# Reading a nanobody interface on a Tenacibaculum lipocalin-like protein

A methionine on one of the target's strands lies amid a nonpolar patch with acidic residues along its edge. The target is a lipocalin-like domain-containing protein from Tenacibaculum, and the binder is a nanobody. All structures and binding outcomes here are computed predictions, with no measurements behind them.

Target sequence: MKRVIILLFLMLGTTSLSYSQELKTLVSGKWFVDSMKIGDEKFEFSDGKNWLELSPDGRYQVMMSNKEESGTWKLIAGAKELEFDNESFEENLKIEKITETMLLVSARNKETIYTMWLKK

Starting nanobody: QVQLQESGGGLEQPGGSLRLSCATSGVPFNKAALGWYRQAPGKQRELVATFILKFFTKYADFVEGRFTISRDNAKNTVYLQMNGLRPEDTAVYYCHALLVPSSEEEFRDYWGQGTQVTVSS

Predicted complex (target, then binder):
Amino acid sequence: MKRVIILLFLMLGTTSLSYSQELKTLVSGKWFVDSMKIGDEKFEFSDGKNWLELSPDGRYQVMMSNKEESGTWKLIAGAKELEFDNESFEENLKIEKITETMLLVSARNKETIYTMWLKK
Amino acid sequence: QVQLQESGGGLEQPGGSLRLSCATSGVPFNKAALGWYRQAPGKQRELVATFILKFFTKYADFVEGRFTISRDNAKNTVYLQMNGLRPEDTAVYYCHALLVPSSEEEFRDYWGQGTQVTVSS
Repeated sequence: MKRVIILLFLMLGTTSLSYSQELKTLVSGKWFVDSMKIGDEKFEFSDGKNWLELSPDGRYQVMMSNKEESGTWKLIAGAKELEFDNESFEENLKIEKITETMLLVSARNKETIYTMWLKK
Repeated sequence: QVQLQESGGGLEQPGGSLRLSCATSGVPFNKAALGWYRQAPGKQRELVATFILKFFTKYADFVEGRFTISRDNAKNTVYLQMNGLRPEDTAVYYCHALLVPSSEEEFRDYWGQGTQVTVSS
């Protein structure tokens, strides 16, 4: 009984590490901004000119308003948040939904400031 | 207090150019959607171009690369450079600000009085 409990605990620990690695793999890559919502206003982007590239090594590049920026990012896997090192993203982005092709994030300061849909 | 004052409208020929200005006060540019809408007679008000926070610039599809939104932070002024004007661009052009709340308050919209753009047919 004690040996079985210890084995189950070790397996759960290993599963947690695999989850964090899987989430980072899903988040990594080049994401094109599809739409953004601020209050009741929705803005759609269809021309491929606004994108965020998250490299697995912790670097990012972003194209917004014809301006390119770069820096470092990290995944806070327990909180499902993306943290960035510069003023481009003042608040952490909460991951609300993620699939292999879709990413929904929100920026919050007590309440949701904006929601952003991205696609691969 | 938020105030928005448009200027630069007028009468122009097809293919001509106009530059609209919107003098702003009380608009924190990094915490707003700030730009231009238009309304033709008998039509609903529609987006032309806007800055969205500090990240994005959105143009309506009908702009087709003819208009450019810009800003001068030192003058607290946002501009719309309109080139290749067409008769269907005839409308009242409004400066618009959507301010992001700093707390539990609601989002707030502000509109200028508008400036008339007329393109002869």

Numbering runs sequentially along each chain and follows no antibody scheme. Changed residues belong to the binder, and the residues they touch belong to the target. Each variant is built from and compared with the baseline, the best design so far.

## CDR2 and the nonpolar patch

Q: What follows from combining Leu53→Phe, Phe55→Tyr, Phe56→Glu and Phe107→Asn? Leu53 touches target Ile38 and Tyr114, Phe55 and Phe56 share Met64, Phe56 also reaches Met36 and Phe45, and Phe107 covers Ile38 and Gly39.

A: Predicted affinity falls steeply, and no reliable pose emerges. Burying a charge at position 56 is a plausible cause, but the changes cannot be separated.

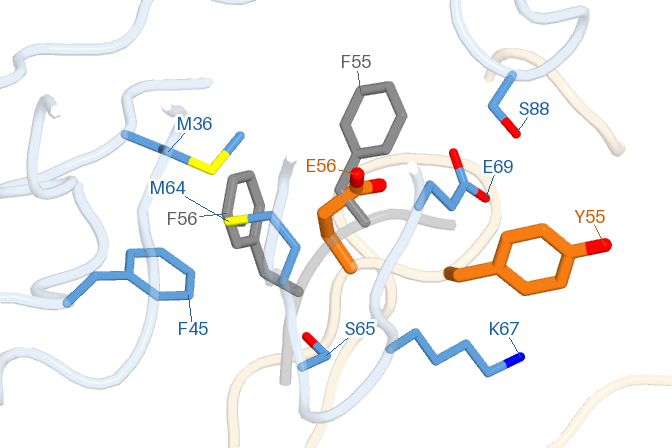
Phe56→Glu and Phe55→Tyr near target Met36, Phe45 and Met64, with old side chains gray, new ones orange and target residues blue. Here and below, any dashes link polar atoms that lie close in one sampled model; some don't hold up in repeat predictions, and the text doesn't count them.

Q: How does Phe56→Tyr fare alone? The original ring sits among target Val33, Met36, Phe45, Asn50, Met64 and Met116.

A: It is predicted to weaken binding greatly, leaving the binder's placement uncertain. This mostly nonpolar pocket probably lacks room or a partner for the added hydroxyl.

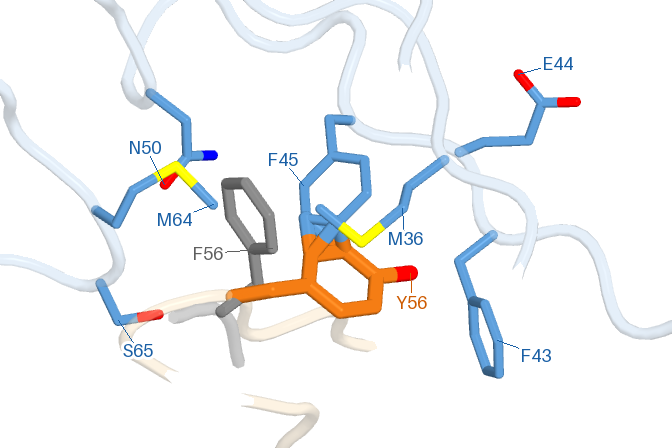
Phe56→Tyr with target Met36, Phe45, Asn50 and Met64.

Q: What about Asn30→Trp, Lys54→Ile, Phe55→Tyr and Phe56→Met together? Asn30 grazes target Glu90, Lys54 forms a salt bridge with it, and both phenylalanines rest on Met64.

A: Predicted affinity falls, so the starting design remains the baseline. Without a dependable pose, contacts cannot explain the loss.

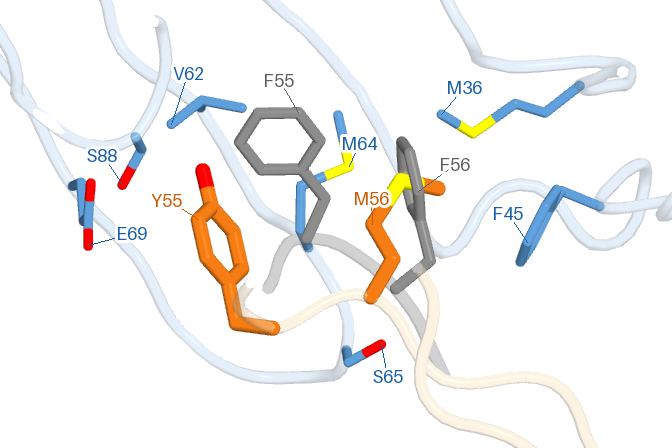
Phe56→Met and Phe55→Tyr with target Met36, Phe45, Met64 and Ser88.

## The acidic edge and the neighboring strands

Q: Binder Asp109, in CDR3, lies close to the like-charged target Glu41. What does Asp109→His do?

A: Predicted affinity rises, and His109 enters the baseline. It hydrogen-bonds to target Asp40 and rests against Glu41, although binder Phe56 loses touch with target Asn50. Relief of charge repulsion likely adds to the value of the new contacts.

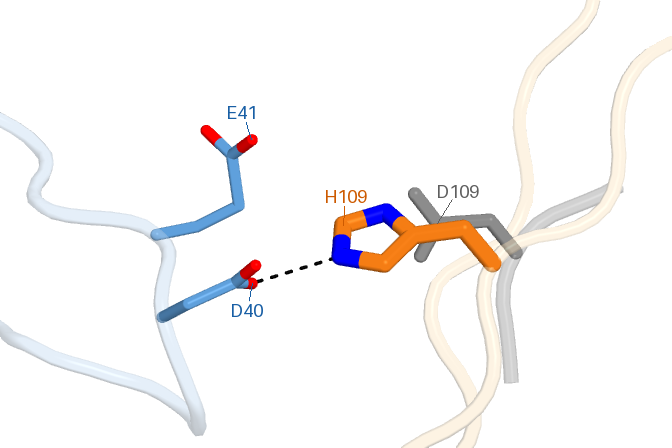
Asp109→His beside target Asp40 and Glu41.

Q: Binder Ile52 nestles against target Met36, Ile38, Phe43 and Phe45. How does Ile52→Asn compare?

A: A large drop in predicted affinity follows, with no trustworthy pose. Asparagine is similar in size, but its amide would probably give up water without finding hydrogen-bond partners.

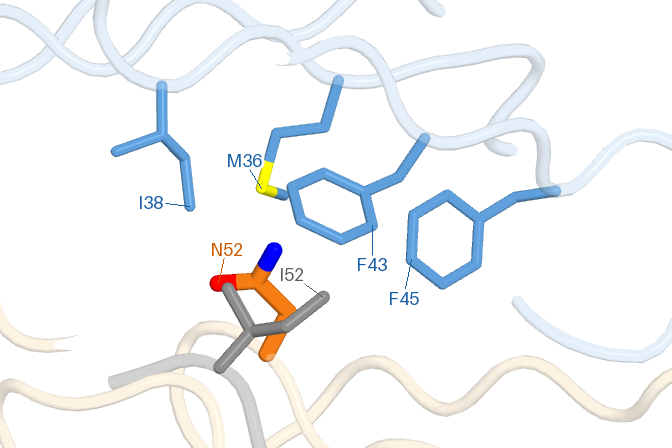
Ile52→Asn among target Met36, Ile38, Phe43 and Phe45.

Q: Binder Lys54 now forms salt bridges with target Glu87 and Glu90. What happens with Lys54→Asp?

A: Predicted affinity holds about level, and the baseline stands. The pose shifts, placing Asp54 near the like charge of Glu90 but also in a salt bridge with target Lys110. Binder Leu53 gains contact with target Asn109 and Thr112, while binder Ile52 loses Met36 and Ile38. Gains and losses may cancel.

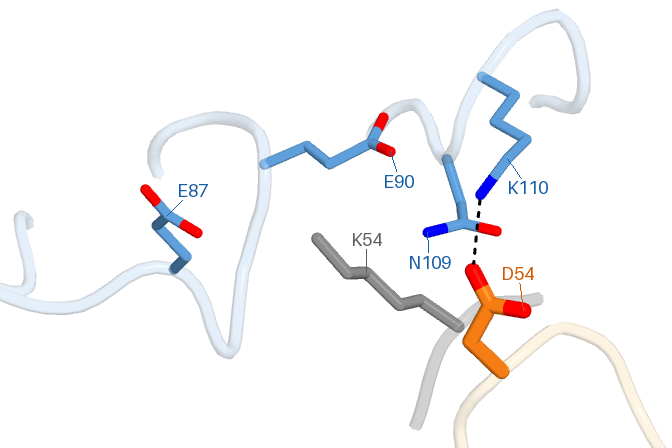
Lys54→Asp with target Glu87, Glu90, Asn109 and Lys110.

## The Ile38 surface and the Met64 pocket

Q: Binder Phe107 lies on target Ile38 and Gly39. What is the effect of Phe107→Tyr?

A: Predicted binding is essentially unchanged, so the baseline keeps Phe107. Tyrosine preserves the packing and hydrogen-bonds to the backbone of target Thr112, which perhaps only repays the cost of taking its hydroxyl out of water.

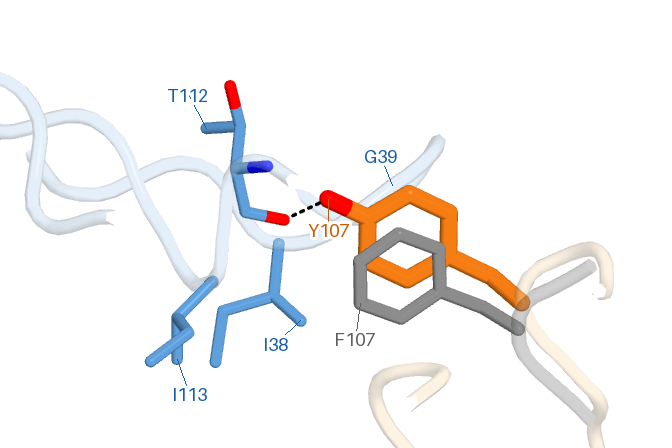
Phe107→Tyr with target Ile38, Gly39 and Thr112.

Q: In this baseline, Phe56 contacts target Met36, Met64 and Met116. How does Phe56→Leu fare?

A: The change is predicted to strengthen binding and is carried forward. Leu56 touches target Met36, Phe45, Asn50 and Met64. Binder Phe55 gains packing against Met36 and Tyr114, and binder Thr57 adds a hydrogen bond to Ser65. A smaller, branched nonpolar side chain may let the loop settle more closely.

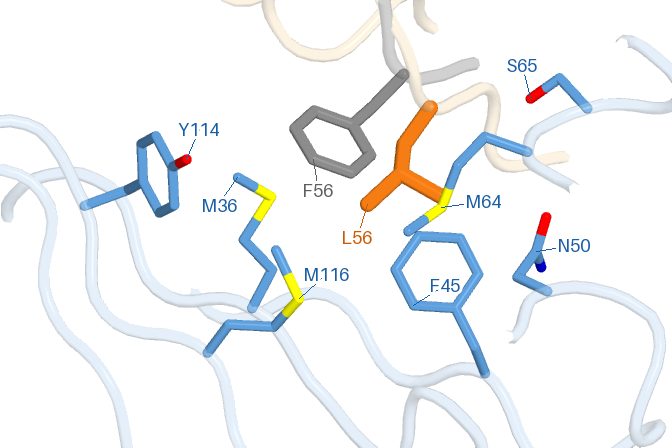
Phe56→Leu among target Met36, Phe45, Asn50 and Met64.

Q: What does the same substitution do in CDR3, as Phe107→Leu? The ring currently touches target Ile38, Gly39 and Ile113.

A: Here predicted affinity falls, and the change is dropped. Leu107 meets Gly39 and Asp40 but neither isoleucine, suggesting that a broad ring spans this surface better in this pose.

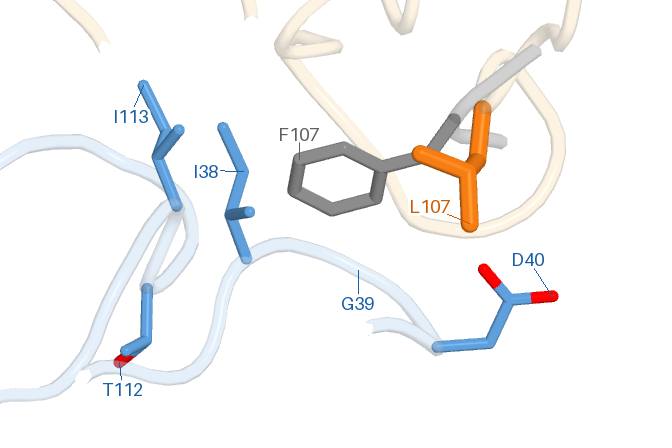
Phe107→Leu with target Ile38, Gly39, Asp40 and Ile113.

Q: Binder Thr57 hydrogen-bonds to target Ser65 through both backbone and side chain. What comes of Thr57→Val?

A: There is little difference in predicted affinity, and Thr57 stays. Valine retains the backbone bond and leans on Ser65, so the hydroxyl appears dispensable.

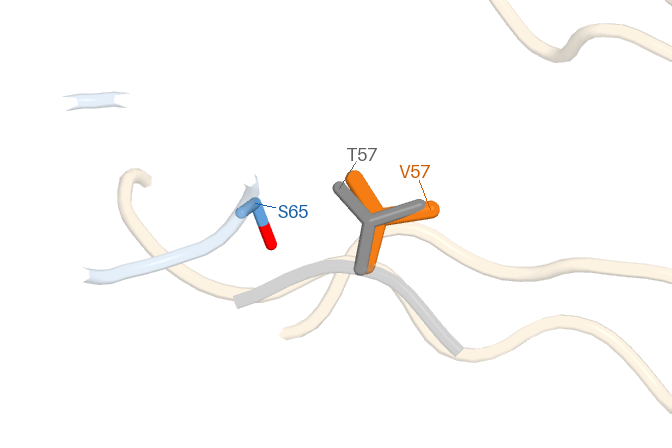
Thr57→Val beside target Ser65.

## Across CDR2 and CDR3

Q: What results from Ile52→Tyr, Lys58→Leu, Val100→Tyr and Glu105→Lys? Ile52 sits on the target's Met36 patch, Lys58 bonds to the Glu44 backbone and touches Phe43 and Phe45, Val100 meets Ile113, and Glu105 has no lasting contact.

A: The set is predicted to weaken binding severely and is discarded, with its pose unresolved. Crowding at position 52 could contribute, though no change is isolated.

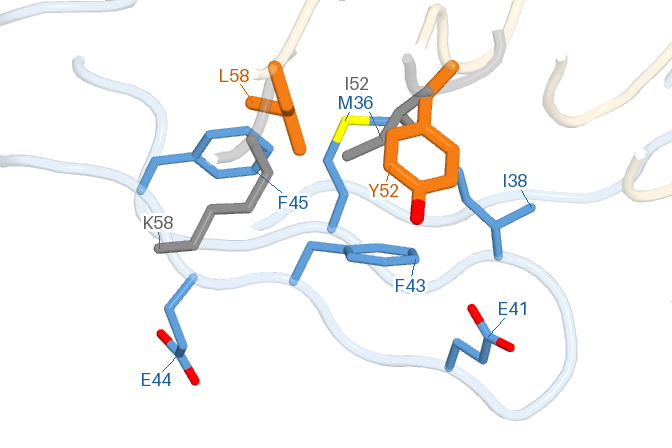
Ile52→Tyr and Lys58→Leu with target Met36, Phe43, Glu44 and Phe45.

Q: What results from Lys54→Asp, Thr57→Ile, Leu98→Tyr and Ser103→Gly? Lys54 engages target Glu87, Ser88 and Glu90, Thr57 bonds to Ser65, Leu98 touches Ile38 and Glu41, and Ser103 has no regular partner.

A: Predicted affinity rises, and all four changes join the baseline. In a shifted pose, Asp54 hydrogen-bonds to target Asn109, and Ile57 keeps the backbone bond to Ser65. Tyr98 spans Ile38, Gly39 and Glu41 and bonds to the Asp40 backbone, while binder His109 loses its bond to Asp40. Tyrosine's reach may help, but the credit belongs to the group.

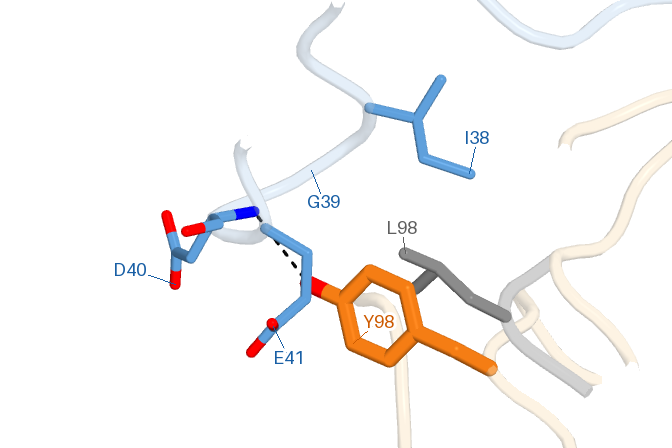
Leu98→Tyr with target Ile38, Gly39, Asp40 and Glu41.

## CDR1 and the tip of CDR3

Q: Binder Pro28 makes no consistent contact with the target. What does Pro28→Ser do?

A: Predicted affinity hardly moves, and the baseline is retained. Ser28 also stays clear of the target, which probably explains the result, although binder Lys31 gains packing against target Glu111.

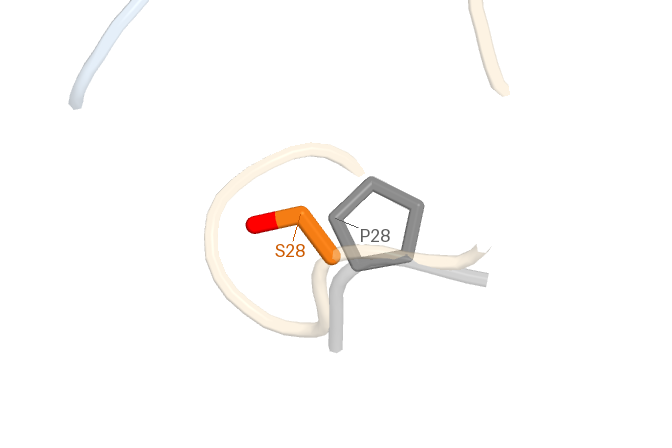
Pro28→Ser, with no target residue near enough to draw.

Q: How do Asn30→Ser, Lys31→Pro, Pro101→Leu and Phe107→Leu fare together? Asn30 bonds to target Asn109, Lys31 pairs with Glu111 and bonds to Thr112, Pro101 has no stable contact, and Phe107 covers Ile38, Gly39 and Thr112.

A: Predicted binding stays about the same, and none is adopted. Ser30 bonds to Asn109, Pro31 and Leu101 lack steady partners, and Leu107 keeps only Ile38. The contacts do not explain why these losses are tolerated when Phe107→Leu alone carries a cost in the earlier baseline.

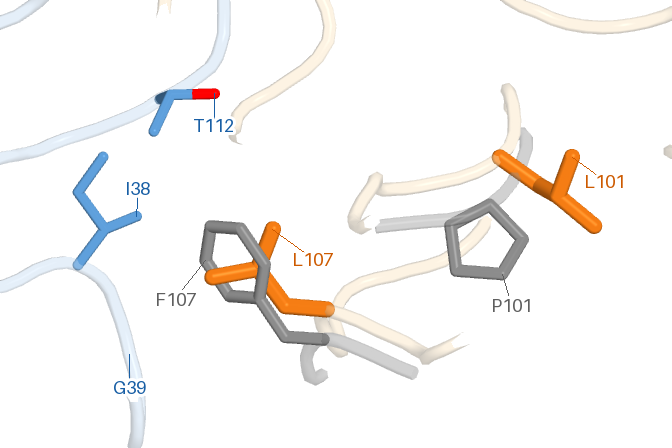
Phe107→Leu and Pro101→Leu with target Ile38, Gly39 and Thr112.

## From the Asp40 turn to the central strands

Q: Binder Tyr98 lies across target Ile38, Gly39 and Glu41 and bonds to the Asp40 backbone. What follows from Tyr98→Arg?

A: Predicted affinity falls sharply, so Tyr98 remains. Arginine forms salt bridges with Asp40 and Glu41 but gives up Ile38 and Gly39, and binder His109 loses its hold on Glu41. Charge pairing apparently cannot replace that packing and hydrogen bonding.

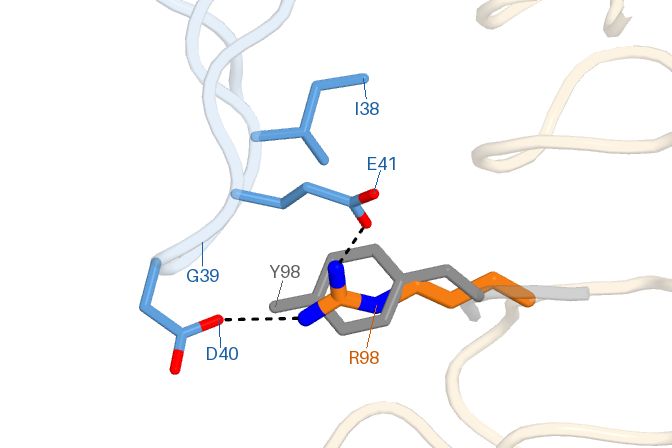
Tyr98→Arg with target Ile38, Gly39, Asp40 and Glu41.

Q: Binder Ser102 has no persistent partner on the target. How does Ser102→Pro compare?

A: The variant roughly matches the baseline in predicted affinity and is not kept. Proline finds no partner either, so this position seems to contribute little.

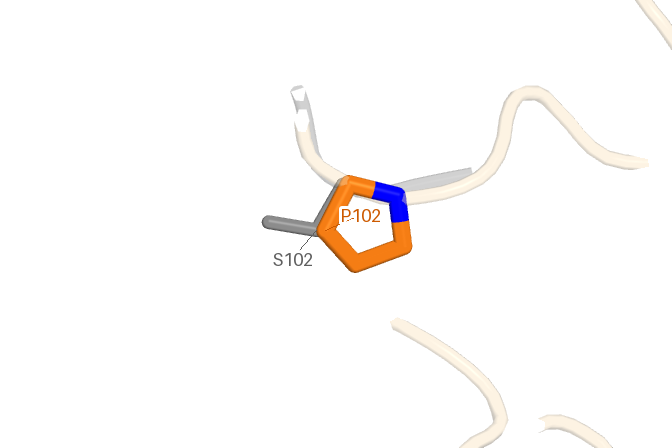
Ser102→Pro, with no target residue within drawing range.

Q: Binder Ile52 now rests on target Met36, Phe43 and Phe45. What happens with Ile52→Arg?

A: It is predicted to weaken binding drastically, and no convincing pose is found. A long, charged side chain probably suits neither the space nor the chemistry of this patch.

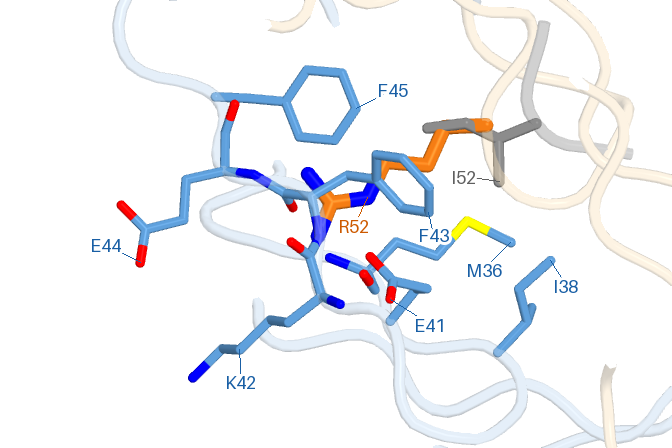
Ile52→Arg overlaid on the baseline pose, with target Met36, Ile38, Phe43 and Phe45.

## The whole interface

The best design carries Lys54→Asp, Phe56→Leu, Thr57→Ile, Leu98→Tyr, Ser103→Gly and Asp109→His. Its predicted affinity is far above that of the starting nanobody, and its interface is modelled with confidence.

Final nanobody: QVQLQESGGGLEQPGGSLRLSCATSGVPFNKAALGWYRQAPGKQRELVATFILDFLIKYADFVEGRFTISRDNAKNTVYLQMNGLRPEDTAVYYCHAYLVPSGEEEFRHYWGQGTQVTVSS

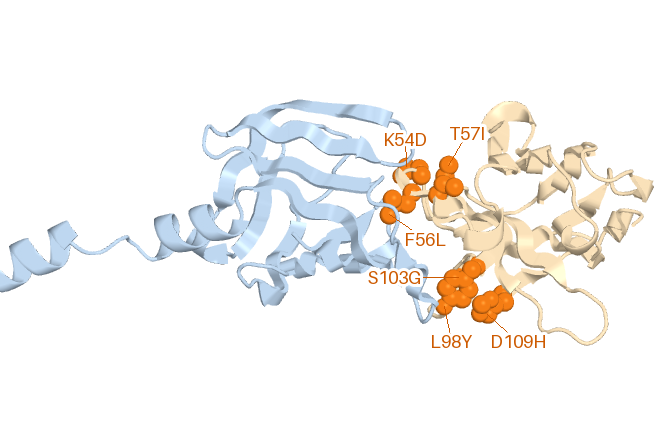
The final complex, with the target pale blue, the binder pale orange and side chains that differ from the start as orange spheres.

The predictions favor a nonpolar CDR2 core, with binder Ile52, Leu53, Phe55 and Leu56 gathered around target Met36. Isoleucine fares best of the residues tried at position 52, and leucine outperforms the aromatic rings at 56. Position 57 bonds to target Ser65 through its backbone and accepts several β-branched side chains, while 54 tolerates either charge.

In CDR3, the predictions favor tyrosine over arginine at 98 and histidine over aspartate at 109, both facing the target's acidic turn. An aromatic ring at 107 is the safer choice over target Ile38. They argue against polar or charged side chains at binder positions 52 and 56, an acid at 109, and trading the packing at 98 for salt bridges.